Biochemist: How does a small protein grip a surface where exposed backbone needs hydrogen-bond partners and aromatic rings lie among charged groups? The target is a Bacteroidales peptidase S24/S26A/S26B/S26C domain-containing protein, and the binder has 71 residues.

Target sequence: MADIDDLKQFRPVIDLNAELVRHPEATFYGRVAGDSLSDAGLHDGDVLVIDRSLEPSDGSLVVCFADGEFRAGYMSVRRDGVWLVPAAGDRGAVRLDGEGRVPVWGVVTYVIKNVSP

Starting binder: MKIEVLSKVEKTENGYILFKRVRLLDENGKVKNHIELEAFAKNEKQLKKLMKYADEFQEEGQKEFEKKEEQ

Structure prediction before any mutation:
Amino acid sequence: MADIDDLKQFRPVIDLNAELVRHPEATFYGRVAGDSLSDAGLHDGDVLVIDRSLEPSDGSLVVCFADGEFRAGYMSVRRDGVWLVPAAGDRGAVRLDGEGRVPVWGVVTYVIKNVSP
Amino acid sequence: MKIEVLSKVEKTENGYILFKRVRLLDENGKVKNHIELEAFAKNEKQLKKLMKYADEFQEEGQKEFEKKEEQ
Repeated sequence: MADIDDLKQFRPVIDLNAELVRHPEATFYGRVAGDSLSDAGLHDGDVLVIDRSLEPSDGSLVVCFADGEFRAGYMSVRRDGVWLVPAAGDRGAVRLDGEGRVPVWGVVTYVIKNVSP
Repeated sequence: MKIEVLSKVEKTENGYILFKRVRLLDENGKVKNHIELEAFAKNEKQLKKLMKYADEFQEEGQKEFEKKEEQ
């Protein structure tokens, strides 16, 4: 009996390249250095997988430019507008769809955290 | 406040590595905010698309910085 067909049935369904790089022509890896993105819960050493081809939606973790800075945060679609919300809550939320509109540059699809000491 | 950009493209046996670091500096030259982007392209066509996206990131940052300095 050929065991090769049985092995095909037991192959792992998780393929990190396929899951992380779904749009290779639009995918970037962002390296977080220091605490500049800590409001979004992103810390030194974290790696972001950023997809420029995705349209952001409510709850998306995004990278953008707001209030004179590079920022990351959660997009919140509300009745009064679209907001960039820190991970810890509404304190420090910034309006994304204000007068001049602040474009979202890309959607963060994965955060790879190095949790080893 | 200034924007400092480092851009590099490295040709490898398997394609190209694009690296871009964008830093926002205060009046004293201290890094206030930054991000580093890396991407991999298997050929020149893919590299050109990724470079366009990376350049847009820099352009958007520059525009936001200049808007903040206006009246």

Structural biologist: The binder pairs its third strand with the target's backbone at Tyr29 and Arg31, and lays its helix across the target's Phe28, Phe65 and Trp105. Every structure, gain, loss and neutral effect here is computed rather than measured.

Biochemist: Each step alters the parent sequence, the best binder so far. Is the predicted effect of Leu50Lys on affinity positive, negative or null?

Structural biologist: Strongly negative. This helix leucine rests against the target's Glu25, Ala26 and Phe28. With lysine, no reliable complex emerges, perhaps because a charge is poorly suited to covering that ring.

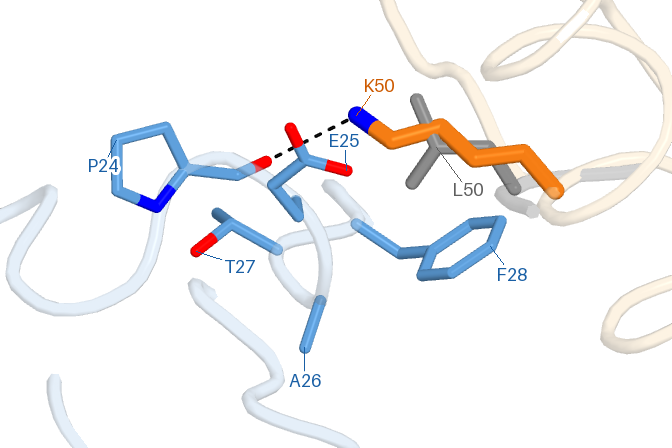
Leu50Lys near the target's Glu25, Ala26 and Phe28, with the old side chain gray, the new one orange and target residues blue. Only one of the repeated predictions is pictured each time, with dashes for its possible hydrogen bonds; a bond that most other predictions lack is treated as absent in the text.

Biochemist: Tighter or looser predicted binding after Leu18Val?

Structural biologist: Neither, really. The leucine, on the second strand, only grazes the target's Phe28, and valine makes no lasting contact. There is apparently little to lose, and the parent sequence stands.

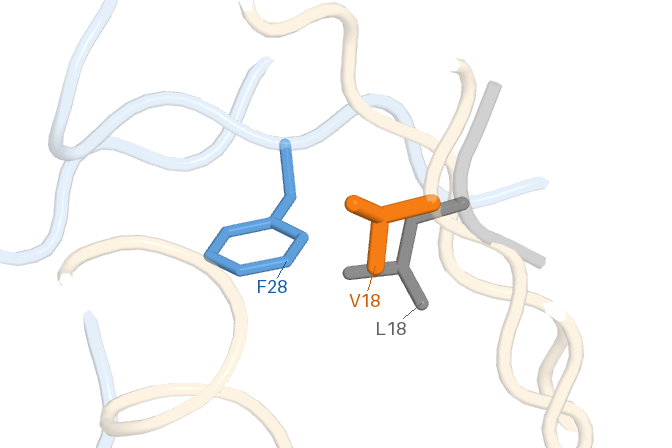
Leu18Val with the target's Phe28.

Biochemist: What is your best estimate: does Tyr53Asp strengthen, weaken or preserve binding?

Structural biologist: Strengthens, by this estimate. The helix tyrosine touches the target's Ala26, Phe28 and Arg52, with a backbone hydrogen bond to Trp105. Aspartate gives up Ala26, keeps the rest and adds a salt bridge to Arg52. That charge pairing probably explains the gain, and Asp53 joins the parent sequence.

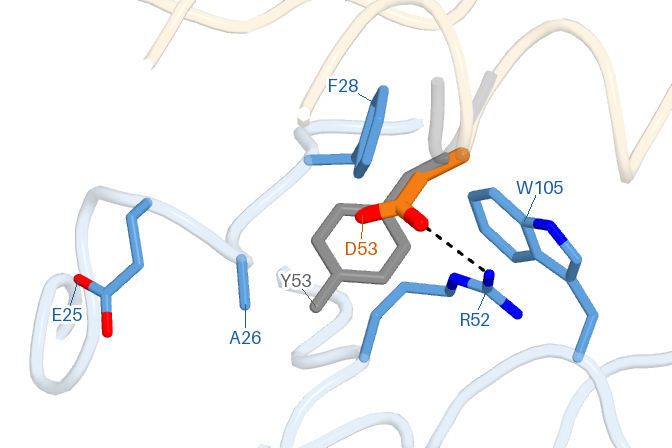
Tyr53Asp among the target's Phe28, Arg52 and Trp105.

Biochemist: Is Ile35Val expected to be affinity-enhancing or affinity-reducing?

Structural biologist: Expected to be enhancing. On the third strand, isoleucine meets the target's Phe70, whereas valine meets both its Phe65 and Phe70. The smaller side chain may let the surfaces settle together differently, although the backbone bond to the target's Arg31 is lost. Val35 is carried forward.

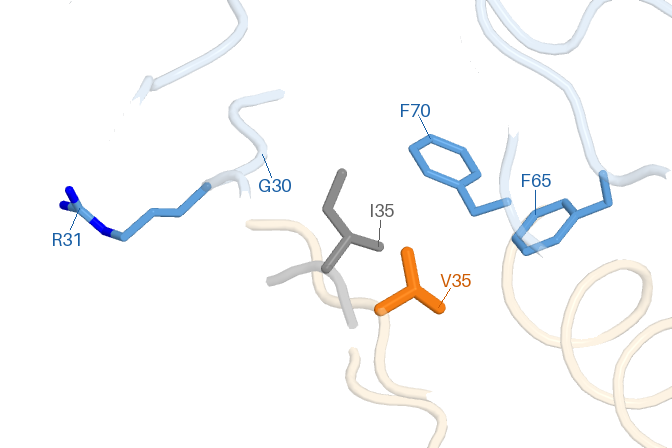
Ile35Val beside the target's Phe65 and Phe70.

Biochemist: Does Glu38Phe improve predicted recognition of the target?

Structural biologist: No, recognition worsens. Either residue pairs its strand backbone with the target's Tyr29, and phenylalanine also leans against that tyrosine. But the binder's Val35 and Glu60 both lose the target's Phe65, which may outweigh the addition.

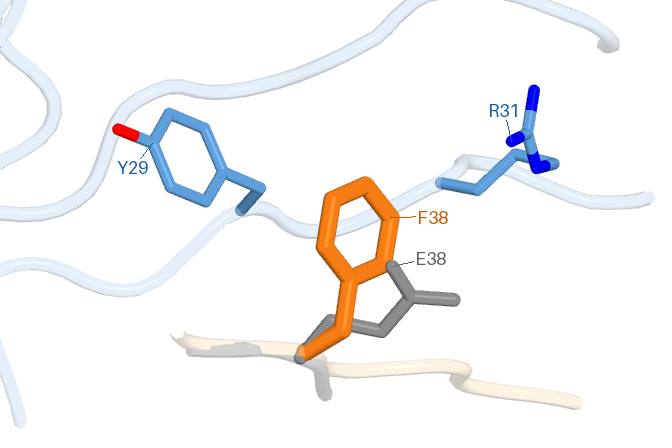
Glu38Phe near the target's Tyr29 and Arg31.

Biochemist: Summarise the computed binding consequence of Leu50Lys in the current parent sequence.

Structural biologist: Reduced binding. This time a complex forms, with lysine hydrogen-bonding to the backbone of the target's Pro24 and Thr27 and still touching Glu25 and Phe28. Contact with Ala26 goes, and the binder's Leu37 leaves the target's Phe28. The polar bonds seem a poor trade for nonpolar packing.

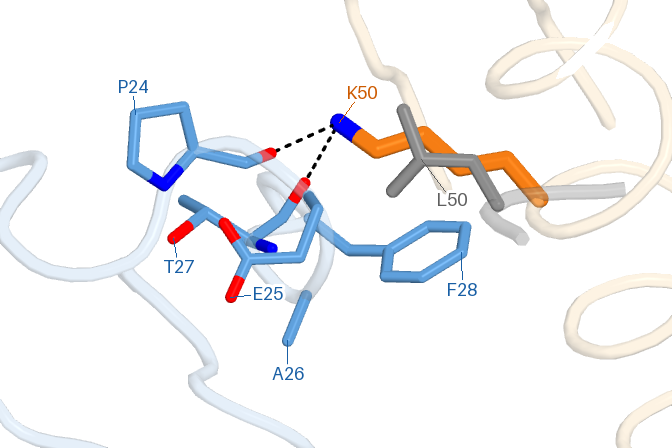
Leu50Lys with the target's Pro24, Thr27 and Phe28.

Biochemist: Is the modelled effect of Glu38Phe + Leu50Lys positive, negative or null?

Structural biologist: Negative. Phenylalanine again adds contact with the target's Tyr29, and lysine again swaps Ala26 for backbone bonds to Pro24 and Thr27. Each is unfavorable alone, and neither rescues the other.

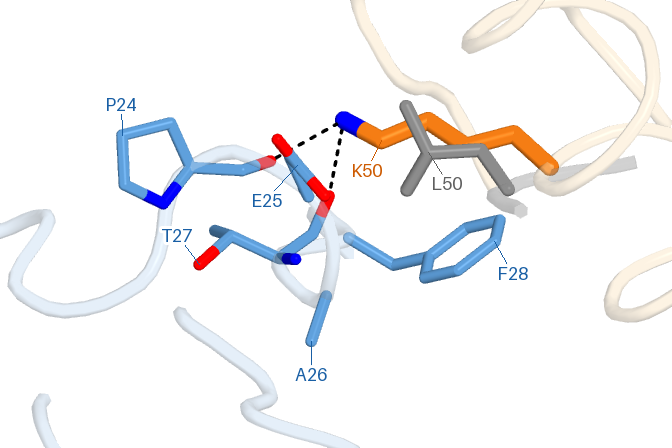
Leu50Lys from the paired replacement, near the target's Pro24, Thr27 and Phe28.

Biochemist: Should we expect tighter or looser binding after Gln46Tyr?

Structural biologist: Much looser. This helix glutamine lies against the target's loop at Pro24 and Glu25. The ring may be too bulky there, but the variant has no dependable binding geometry in which to check that.

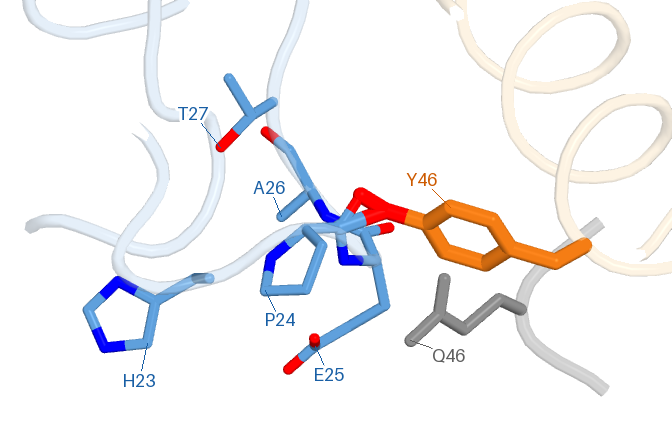
Gln46Tyr by the target's Pro24 and Glu25.

Biochemist: Would you estimate that Lys2Arg + Leu50Lys strengthens, weakens or preserves binding?

Structural biologist: Weakens, by this estimate. Binder position 2, on the first strand, has no persistent target contact with either side chain. Lys50 repeats its exchange of packing for backbone bonds, and the result resembles Leu50Lys alone.

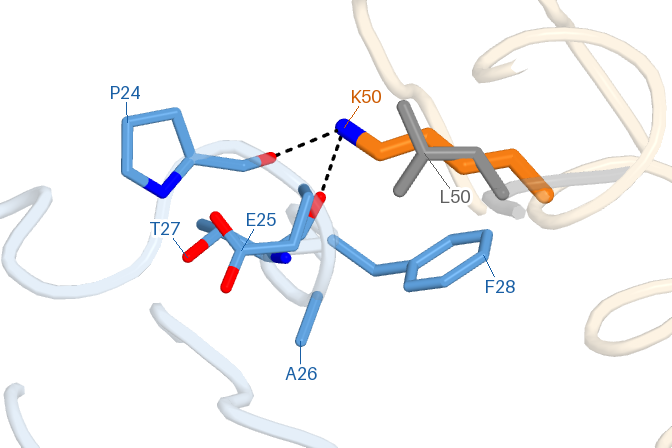
Leu50Lys from this pair, alongside the target's Pro24 to Phe28.

Biochemist: Is Phe65Lys, in the binder's helix, expected to enhance or reduce affinity?

Structural biologist: Expected to reduce it. The binder's phenylalanine covers the target's Gly68 and Glu69. Lysine makes no stable contact, despite the chance of pairing with that glutamate. A broad ring seems to suit this turn better than a flexible charge.

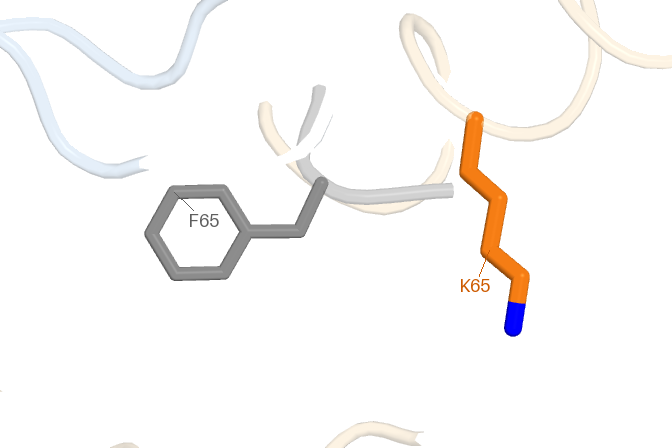
Phe65Lys, with the old binder laid onto the new pose and no target residue close enough to draw.

Biochemist: Does Val35Leu confer improved recognition in the model?

Structural biologist: No, it worsens. Leucine keeps the target's Phe70 but misses its Phe65, as isoleucine did. Of these side chains, only compact valine reaches both rings, suggesting that fit matters more than nonpolar bulk.

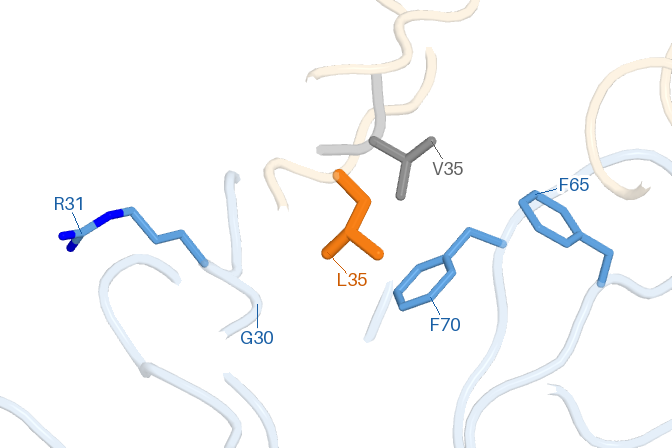
Val35Leu next to the target's Phe65 and Phe70.

Biochemist: Sum up the predicted consequence of Leu37Gly + Gly61Pro.

Structural biologist: Essentially unaltered binding. The strand leucine contacts the target's Phe28 and Trp105, while glycine merely brushes Tyr29, Gly30 and Arg31. In the helix, proline sits against the target's Phe65 and Phe70, where glycine only skimmed Phe65. Gain may offset loss, but neither replacement appears alone. The parent sequence stays.

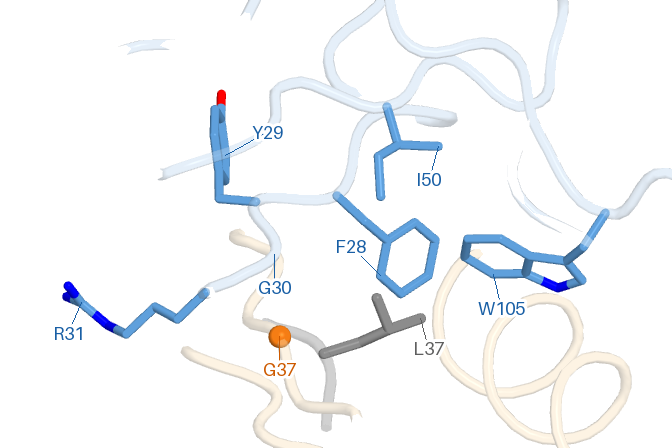
Leu37Gly amid the target's Phe28, Tyr29 and Trp105.

Biochemist: For Glu38Leu + Glu56Phe, is the computed effect positive, negative or null?

Structural biologist: Strongly negative. Leu38 retains the backbone bond to the target's Tyr29. In the helix, Phe56 gains the target's Trp105 but forfeits the glutamate's salt bridge to Arg52, and the binder's Glu64 loses its bonds to the target's Asp67 and Gly68. The missing bridge is a plausible cause, though the replacements cannot be separated.

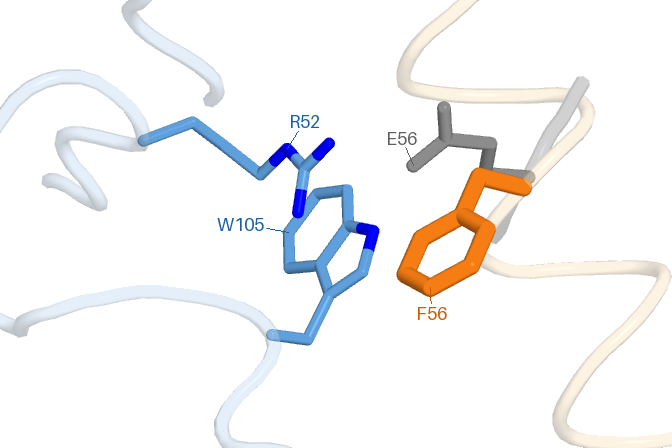
Glu56Phe with the target's Arg52 and Trp105.

Biochemist: Tighter or looser, by prediction, after Leu37Ile + Glu60Leu?

Structural biologist: Tighter. Isoleucine keeps leucine's contacts with the target's Phe28 and Trp105, and helix position 60 stays on the target's Phe65. The binder's Glu56 also gains the target's Trp105. Isoleucine generally favors strands, and leucine suits an aromatic neighbor better than glutamate does, so either could contribute. Both enter the parent sequence.

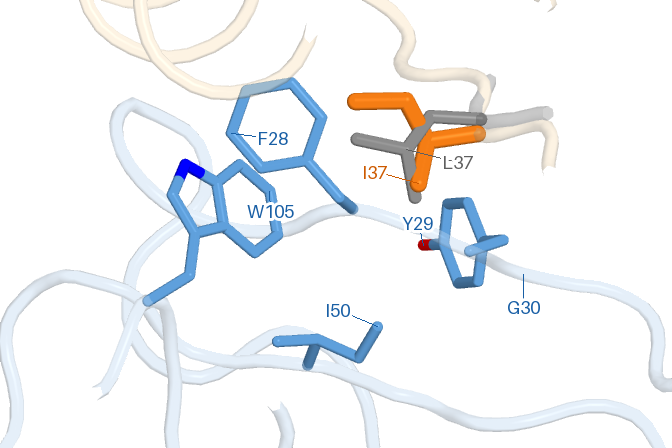
Leu37Ile near the target's Phe28 and Trp105.

Biochemist: Your best estimate for Phe57Val: is binding strengthened, weakened or preserved?

Structural biologist: Greatly weakened, by this estimate. This helix phenylalanine spans the target's Phe65, Phe70 and Trp105. Valine reaches only Trp105, probably leaving a gap in the aromatic cluster.

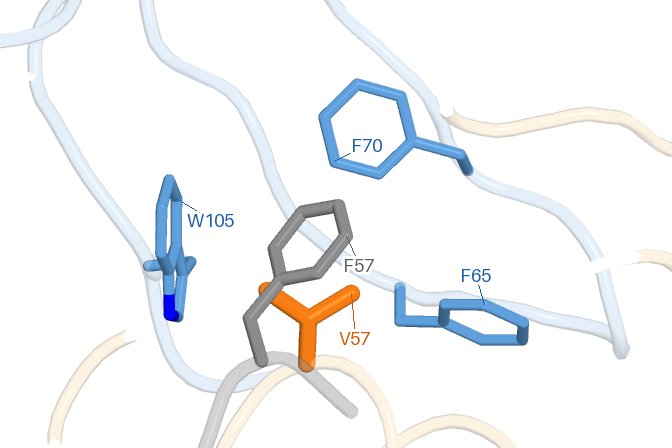
Phe57Val among the target's Phe65, Phe70 and Trp105.

Biochemist: Is Leu50Lys + Met51Gln expected to be affinity-enhancing or affinity-reducing?

Structural biologist: Expected to be reducing. Neither methionine nor glutamine at helix position 51 engages the target steadily. Lysine again bonds to the target's Pro24 and Thr27 backbone and drops Ala26, while the binder's Ala54 loses the target's Phe28. This fits the earlier preference for leucine.

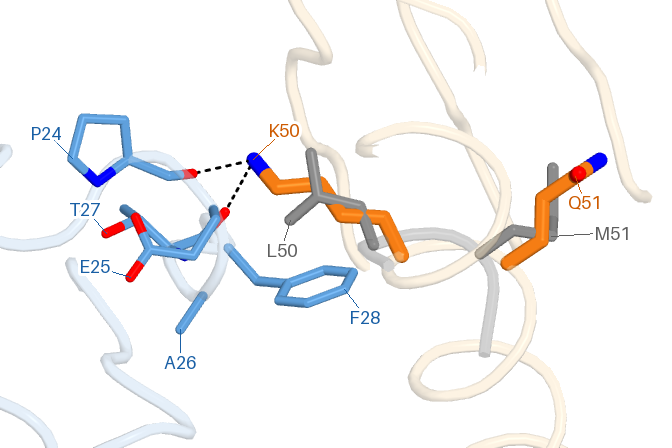
Leu50Lys + Met51Gln near the target's Pro24, Thr27 and Phe28.

Biochemist: Which design is best overall?

Structural biologist: The one carrying Ile35Val + Leu37Ile + Tyr53Asp + Glu60Leu. It is predicted to bind far better than the starting binder, with a confidently modelled interface.

Final binder: MKIEVLSKVEKTENGYILFKRVRLLDENGKVKNHVEIEAFAKNEKQLKKLMKDADEFQELGQKEFEKKEEQ

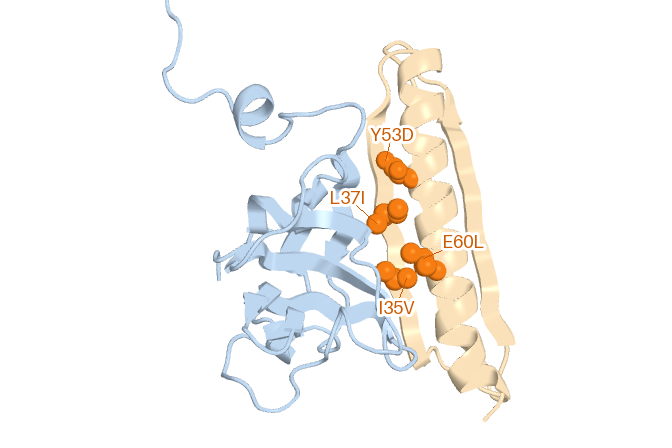
The final complex, with the target pale blue, the binder pale orange and side chains that differ from the start as orange spheres.

Biochemist: So what does this target want from a binder?

Structural biologist: The predictions favor well-fitted nonpolar side chains over its aromatic rings. The binder's Phe57 spans the target's Phe65, Phe70 and Trp105, supported by compact Val35 and by Ile37 and Leu60, which are favored as a pair. The binder's Leu50 covers the target's Phe28, and the binder's Phe65 covers the target's Gly68 and Glu69.

They also favor acidic groups facing the target's Arg52, from the binder's Asp53 and probably Glu56. The best design keeps backbone pairing between its Glu38 and the target's Tyr29, and bonds from its Glu64 to the target's Asp67 and Gly68 backbone.

In the binder, they argue against lysine at 50 or 65, shrinking 57 to valine, leucine at 35, tyrosine at 46, phenylalanine at 38, and replacing Glu38 and Glu56 together with nonpolar residues.